Substitutions in a minibinder against a thioesterase

The target is a thioesterase, with this sequence: MSDAKSHHDNYVLRLYHKLKSKPLGGWLFSRALAAKAPYFKTVGATITALEPNRCECIIKKRRAVENHIGTMHVIAICNGLELSMGVMAEASIPKHLRWIPKGMSLDYTAKAGSDIRCVARVKPEDWKPGDLDVEVVAYDDQDIEVVRGRIRLWVSEKPARAKAA

The starting design was this minibinder: DVKEEIAKLIKKYAKKLEEASDSEDPKKASFSVLIDMLEELIPFFFWVVEDEDDEEEIEYILNVIDALLDLVFNQ

All structures and binding outcomes here are predictions from modeled complexes, not measurements.

The first variant carried I58L, which in the model appeared to make the binder better at binding the target. Either side chain, on the binder's third helix, rested against target Y11, but with leucine the neighboring binder E59 gained a hydrogen bond to that tyrosine. Leucine's shape may have let this region settle more favorably. I58L was kept.

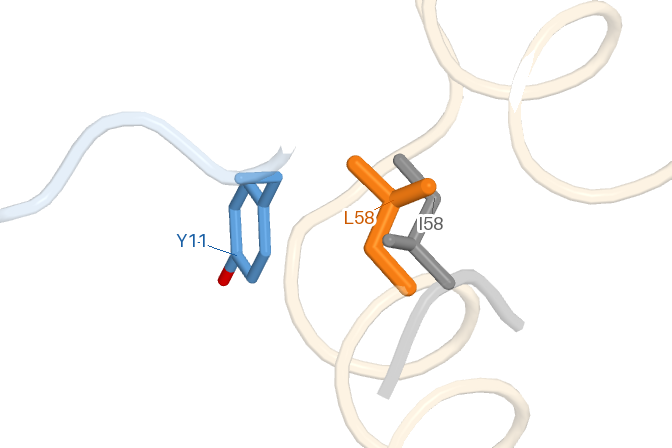
I58L beside target Y11, with the old side chain in gray, the new one in orange and target residues in blue. In every panel, a dashed line is a polar contact in that particular model; the description keeps to bonds found in a majority of the models.

With I42S, predicted binding weakened greatly. The isoleucine, on the binder's second helix, had touched target L19 and A32. Serine hydrogen-bonded to the A32 backbone but lost L19, the binder shifted, and its E50 lost a salt bridge to target K36. In this setting, a hydrogen bond apparently could not replace the hydrophobic contact.

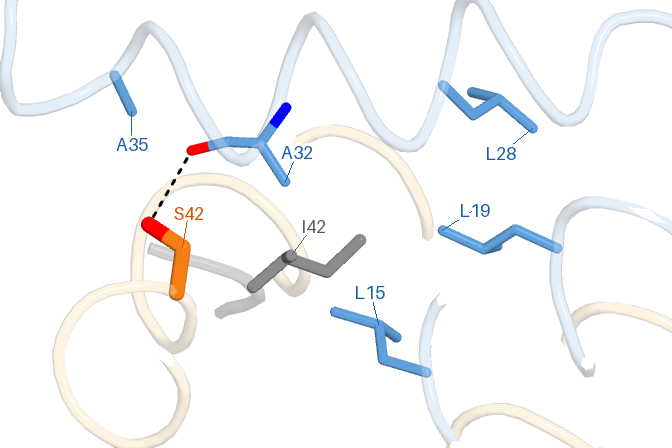
I42S with target L15, L19, L28, A32 and A35.

E39K+F45Y was a predicted setback. On the second helix, lysine replaced a salt bridge to target R31 with a nearby like charge, while tyrosine kept the contacts with target Y11 and L15 and hydrogen-bonded to the Y11 backbone. Binder E55, L58 and E59 lost interactions with Y11. Repulsion and this rearrangement could both have contributed.

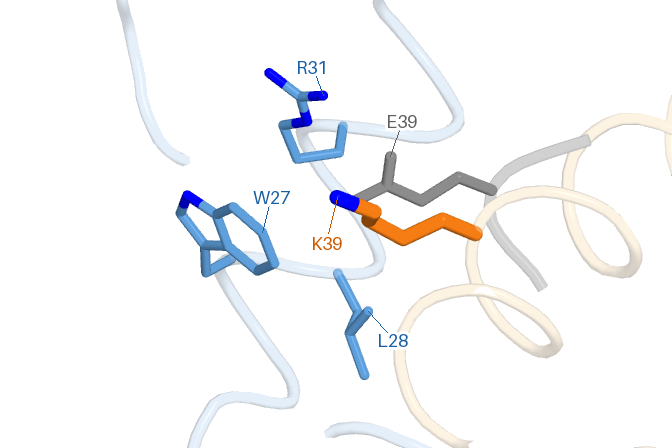
E39K with target W27, L28 and R31.

Modeled binding strength for E59M seemed lower than for the best design so far. Methionine still touched target Y11 and R14, but could not reproduce glutamate's hydrogen bond to the former or salt bridge to the latter. This suggested that the position needed polar interactions.

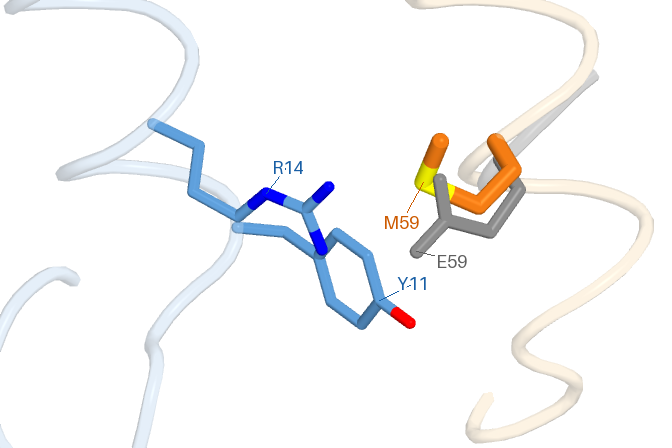
E59M with target Y11 and R14.

In the model, L38F+F46S left the binder far worse at binding. On the second helix, F38 reached target L19, L28 and A32, where leucine had only grazed L28. Serine, however, traded phenylalanine's contacts with target L15, F29, A32, L33 and K36 for a hydrogen bond to K36, and the binder moved. Vacating that hydrophobic patch was a plausible cause, though neither substitution was tested alone.

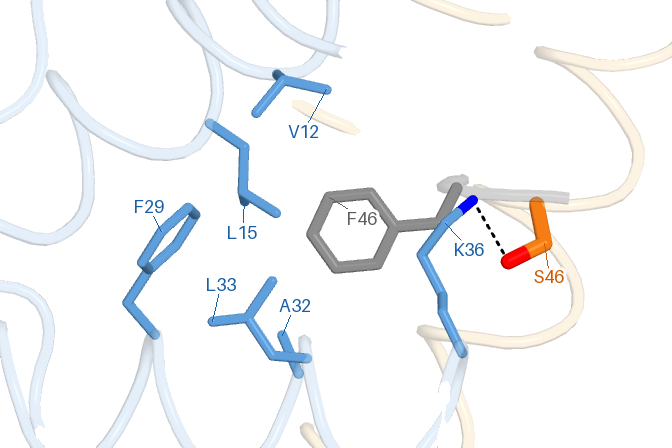
F46S with target V12, L15, F29, A32, L33 and K36.

With E39I, predicted binding improved. Isoleucine gave up the salt bridge to target R31 but lay against W27, L28 and R31, and binder I35 also gained contact with W27. Hydrophobic coverage here seemed worth more than the charge pair. E39I joined I58L in the best design so far.

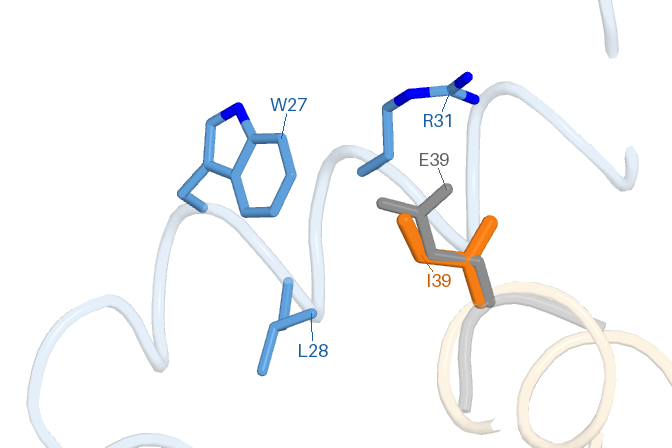
E39I with target W27, L28 and R31.

I35S came out as a setback in the predictions. This second-helix isoleucine had covered target W27 and L28, whereas serine made no lasting contact, and binder F46 lost touch with target A32. The small polar group probably left too much greasy surface uncovered.

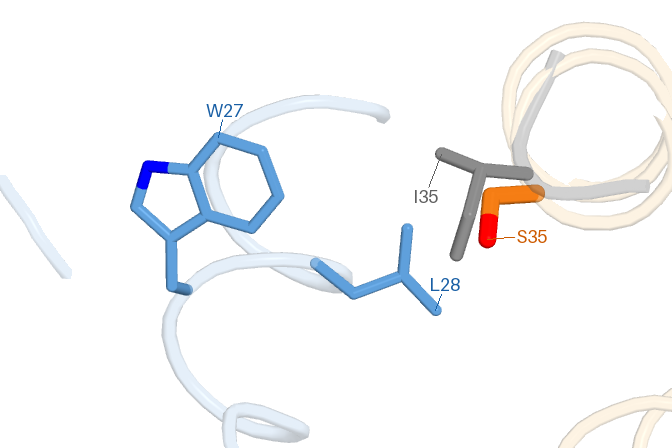
I35S with target W27 and L28.

Predicted binding for L58V fell below that of the best design so far. Valine still met target Y11, but binder E55 lost that residue and binder W47 lost target K36. Valine, like the original isoleucine, branches next to the backbone, which may fit here less well than leucine.

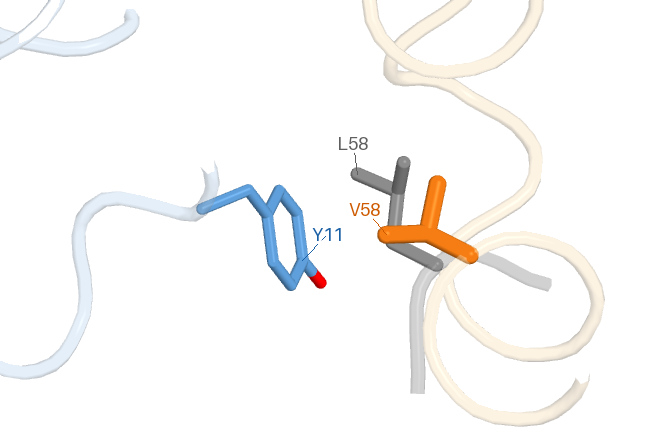
L58V beside target Y11.

F46L+L69Q appeared to make the modeled binder much worse at binding. L46 kept target L15 and F29 and added V12, but lost A32, L33 and K36. On the third helix, Q69 hydrogen-bonded to the backbone of target L19 but lost leucine's contact with K18. Either substitution, or their combination, could have been responsible.

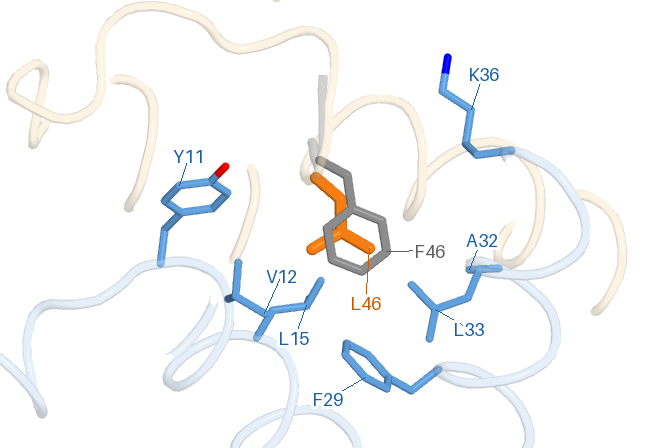
F46L with target Y11, V12, L15, F29, A32, L33 and K36.

With E59N+F73Y, computed binding held steady. Asparagine lost the salt bridge but hydrogen-bonded to both target Y11 and R14. Near the end of the third helix, tyrosine retained phenylalanine's contacts with the target's loop residues K22 and P23 and added a hydrogen bond to the P23 backbone. A loss and a gain may have canceled, and neither substitution was kept.

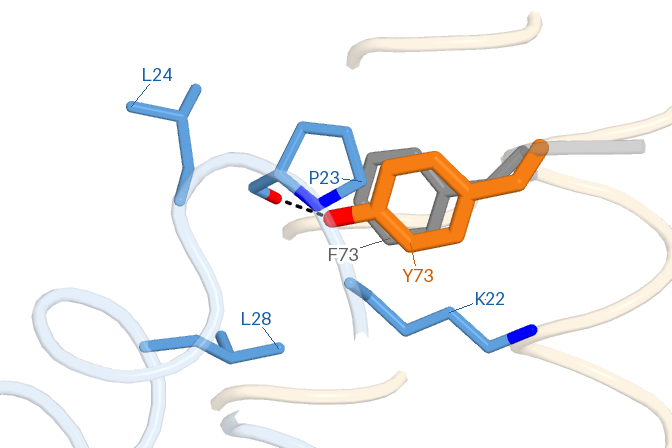
F73Y with target K22, P23, L24 and L28.

E59G+L69D was a large predicted setback. The model could not place the binder reliably, so no new contacts could be read. Glycine removed the side chain that engaged target Y11 and R14, and tends to destabilize helices, while aspartate put a charge where leucine had covered target K18, L19 and K22. Both may have hurt.

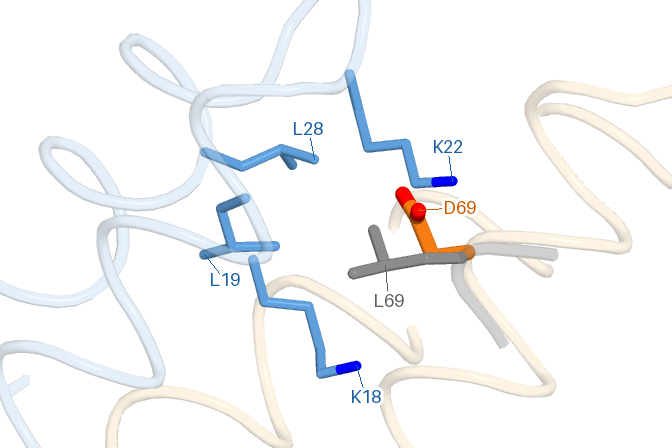
L69D with target K18, L19, K22 and L28.

Modeled binding strength for P43A+F73Y seemed higher than for the best design so far. Tyrosine again hydrogen-bonded to the backbone of target P23. Alanine only brushed target A32, A35 and K36, where proline had rested on A32 and A35, but binder I39 gained contact with A32. Removing a proline may have relaxed the second helix, although the credit could not be divided. Both substitutions were carried forward.

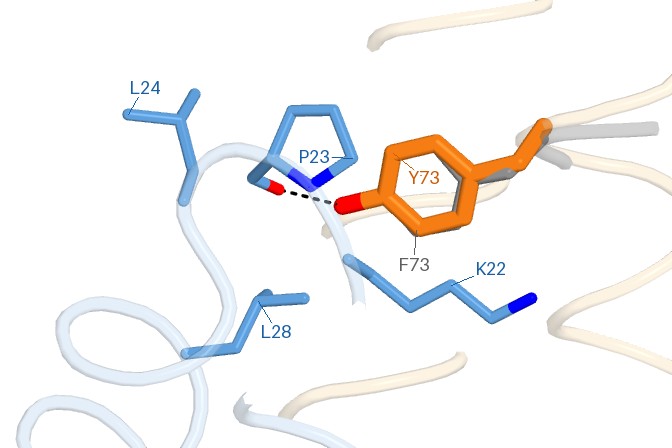
F73Y among target K22, P23, L24 and L28.

In the model, E59D left the binder no better or worse at binding. Aspartate preserved the hydrogen bond to target Y11 and the salt bridge to R14, so the shorter acid apparently sufficed. Glutamate stayed.

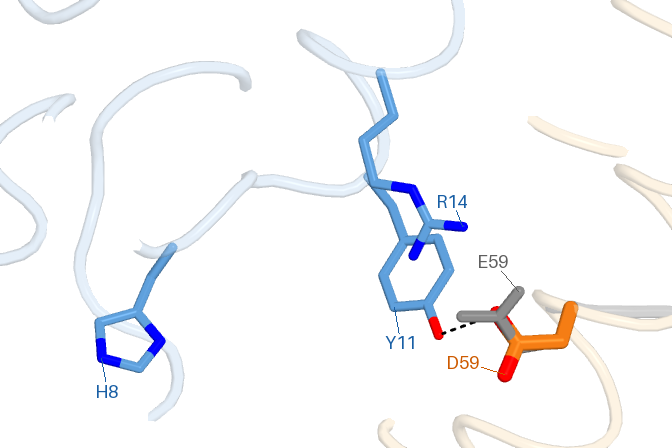
E59D with target H8, Y11 and R14.

With E59M+I65G, predicted binding weakened sharply. Methionine again lacked the polar links to target Y11 and R14, and glycine lost isoleucine's contact with target L15. The drop was larger than for E59M alone in an earlier design, suggesting an added cost from glycine, perhaps through a less stable third helix.

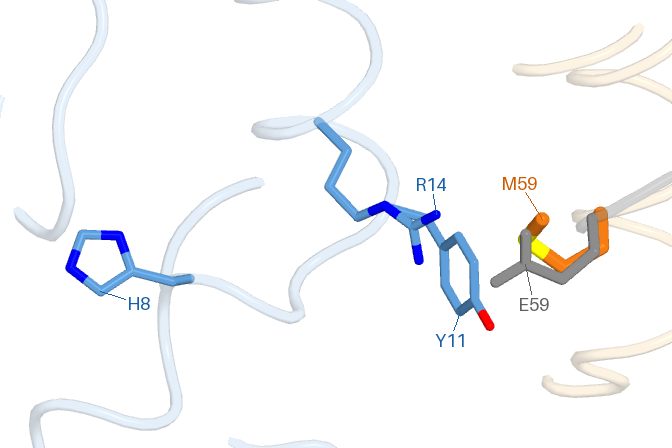
E59M with target H8, Y11 and R14.

I42S+F46L was a predicted improvement. S42 touched target L15 in place of L19 and A32, while L46 kept L15, A32 and L33, gained V12, and gave up F29 and K36. Each substitution had appeared in a much poorer variant, so context evidently mattered. The smaller side chains, a helical turn apart, may have seated well together, perhaps helped by the intervening P43A, but the contacts did not explain the gain. Both were kept.

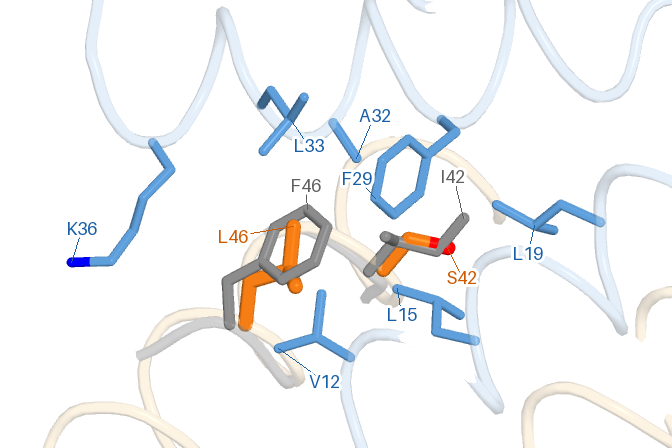
I42S+F46L with target V12, L15, L19, F29, A32, L33 and K36.

Predicted binding for E50Q+L68V seemed level with the best design so far. On the second helix, glutamine replaced the salt bridge to target K36 with a hydrogen bond, which was apparently adequate. Neither leucine nor valine at binder position 68 had a lasting target contact. The pair was not adopted.

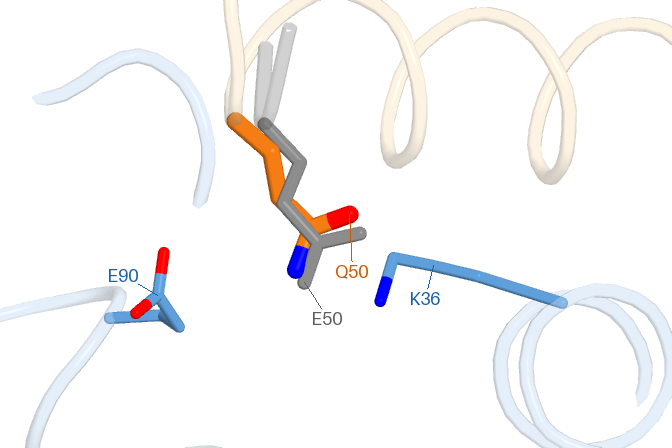
E50Q with target K36 and E90.

E18A+E50Q appeared to leave modeled binding about the same. Binder position 18, on the first helix, had no persistent target contact before or after, and Q50 again hydrogen-bonded to target K36. This supported the idea that a charge at binder position 50 was optional. Neither substitution was retained.

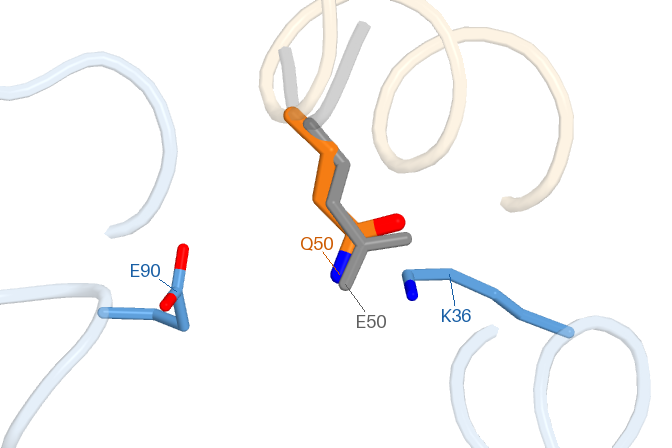
E50Q beside target K36 and E90.

With L58N+Y73L, computed binding dropped steeply. Asparagine still touched target Y11 but offered it a polar group, and binder E55 lost contact there. L73 retained target K22 but lost both the contact with P23 and the backbone hydrogen bond. Weakening both ends of the third helix probably explained the decline.

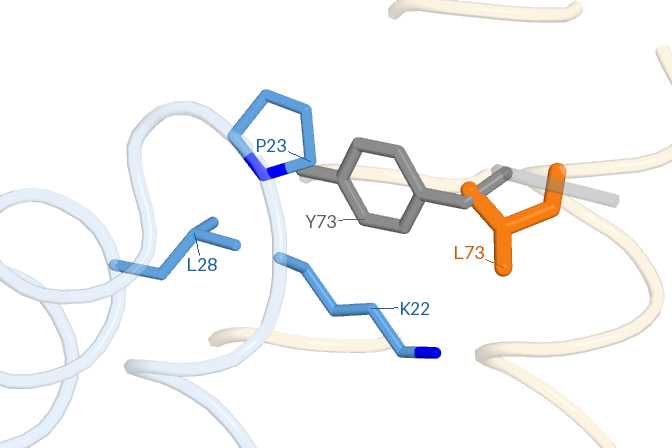
Y73L with target K22, P23 and L28.

I35L+E59D was a neutral change in the predictions. L35 kept target L28 but lost W27, and D59 maintained the interactions with target Y11 and R14. Together with I35S, this suggested that position 35 needed hydrophobic bulk more than an exact shape. These substitutions were not kept.

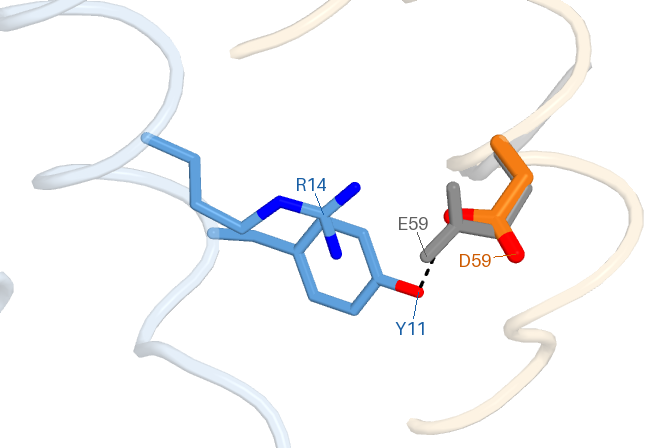
E59D with target Y11 and R14.

The best design overall was the one reached with I42S+F46L, carrying E39I+I42S+A43 in place of the original E39, I42 and P43, along with F46L+I58L+F73Y. It was predicted to bind far better than the starting design, with a confidently modeled interface.

Its sequence was: DVKEEIAKLIKKYAKKLEEASDSEDPKKASFSVLIDMLIELSAFFLWVVEDEDDEEELEYILNVIDALLDLVYNQ

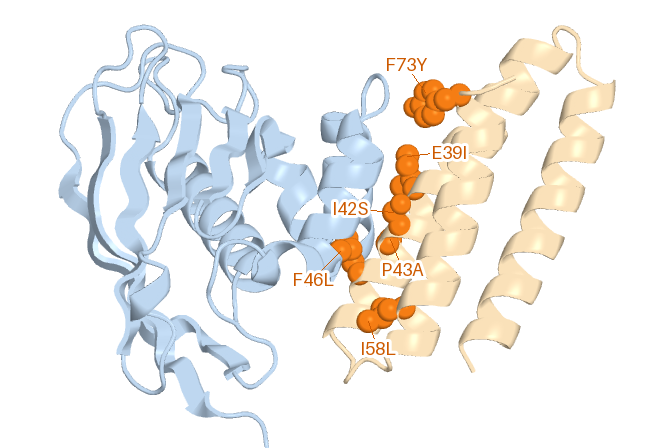
The final complex, with the target in pale blue, the binder in pale orange and side chains that differ from the start as orange spheres.

For this target, the predictions favor a largely hydrophobic face formed by the binder's second and third helices. Binder positions 35 and 39 suit aliphatic side chains over target W27 and L28. Binder F45 and L46 cover target L15 and its neighbors, leucine is preferred at 58 against target Y11, and L69 lies over target K18, L19 and K22. Tyrosine at binder position 73, reaching the target's P23 backbone, was favored together with alanine at 43. Serine at 42 was favored only with leucine at 46, once 39, 43 and 73 had changed.

Around that face, the predictions favor an acid at binder position 59 for target Y11 and R14, and accept glutamate or glutamine at 50 for target K36. Binder E55 and D66 paired with target K95 and K18 but were never varied. The models argue against serine at binder position 35, valine at 58 and methionine at 59. Less certainly, because these came in pairs, they disfavor lysine at 39, serine at 46, asparagine at 58, polar residues at 69, leucine at 73 and glycine within the third helix.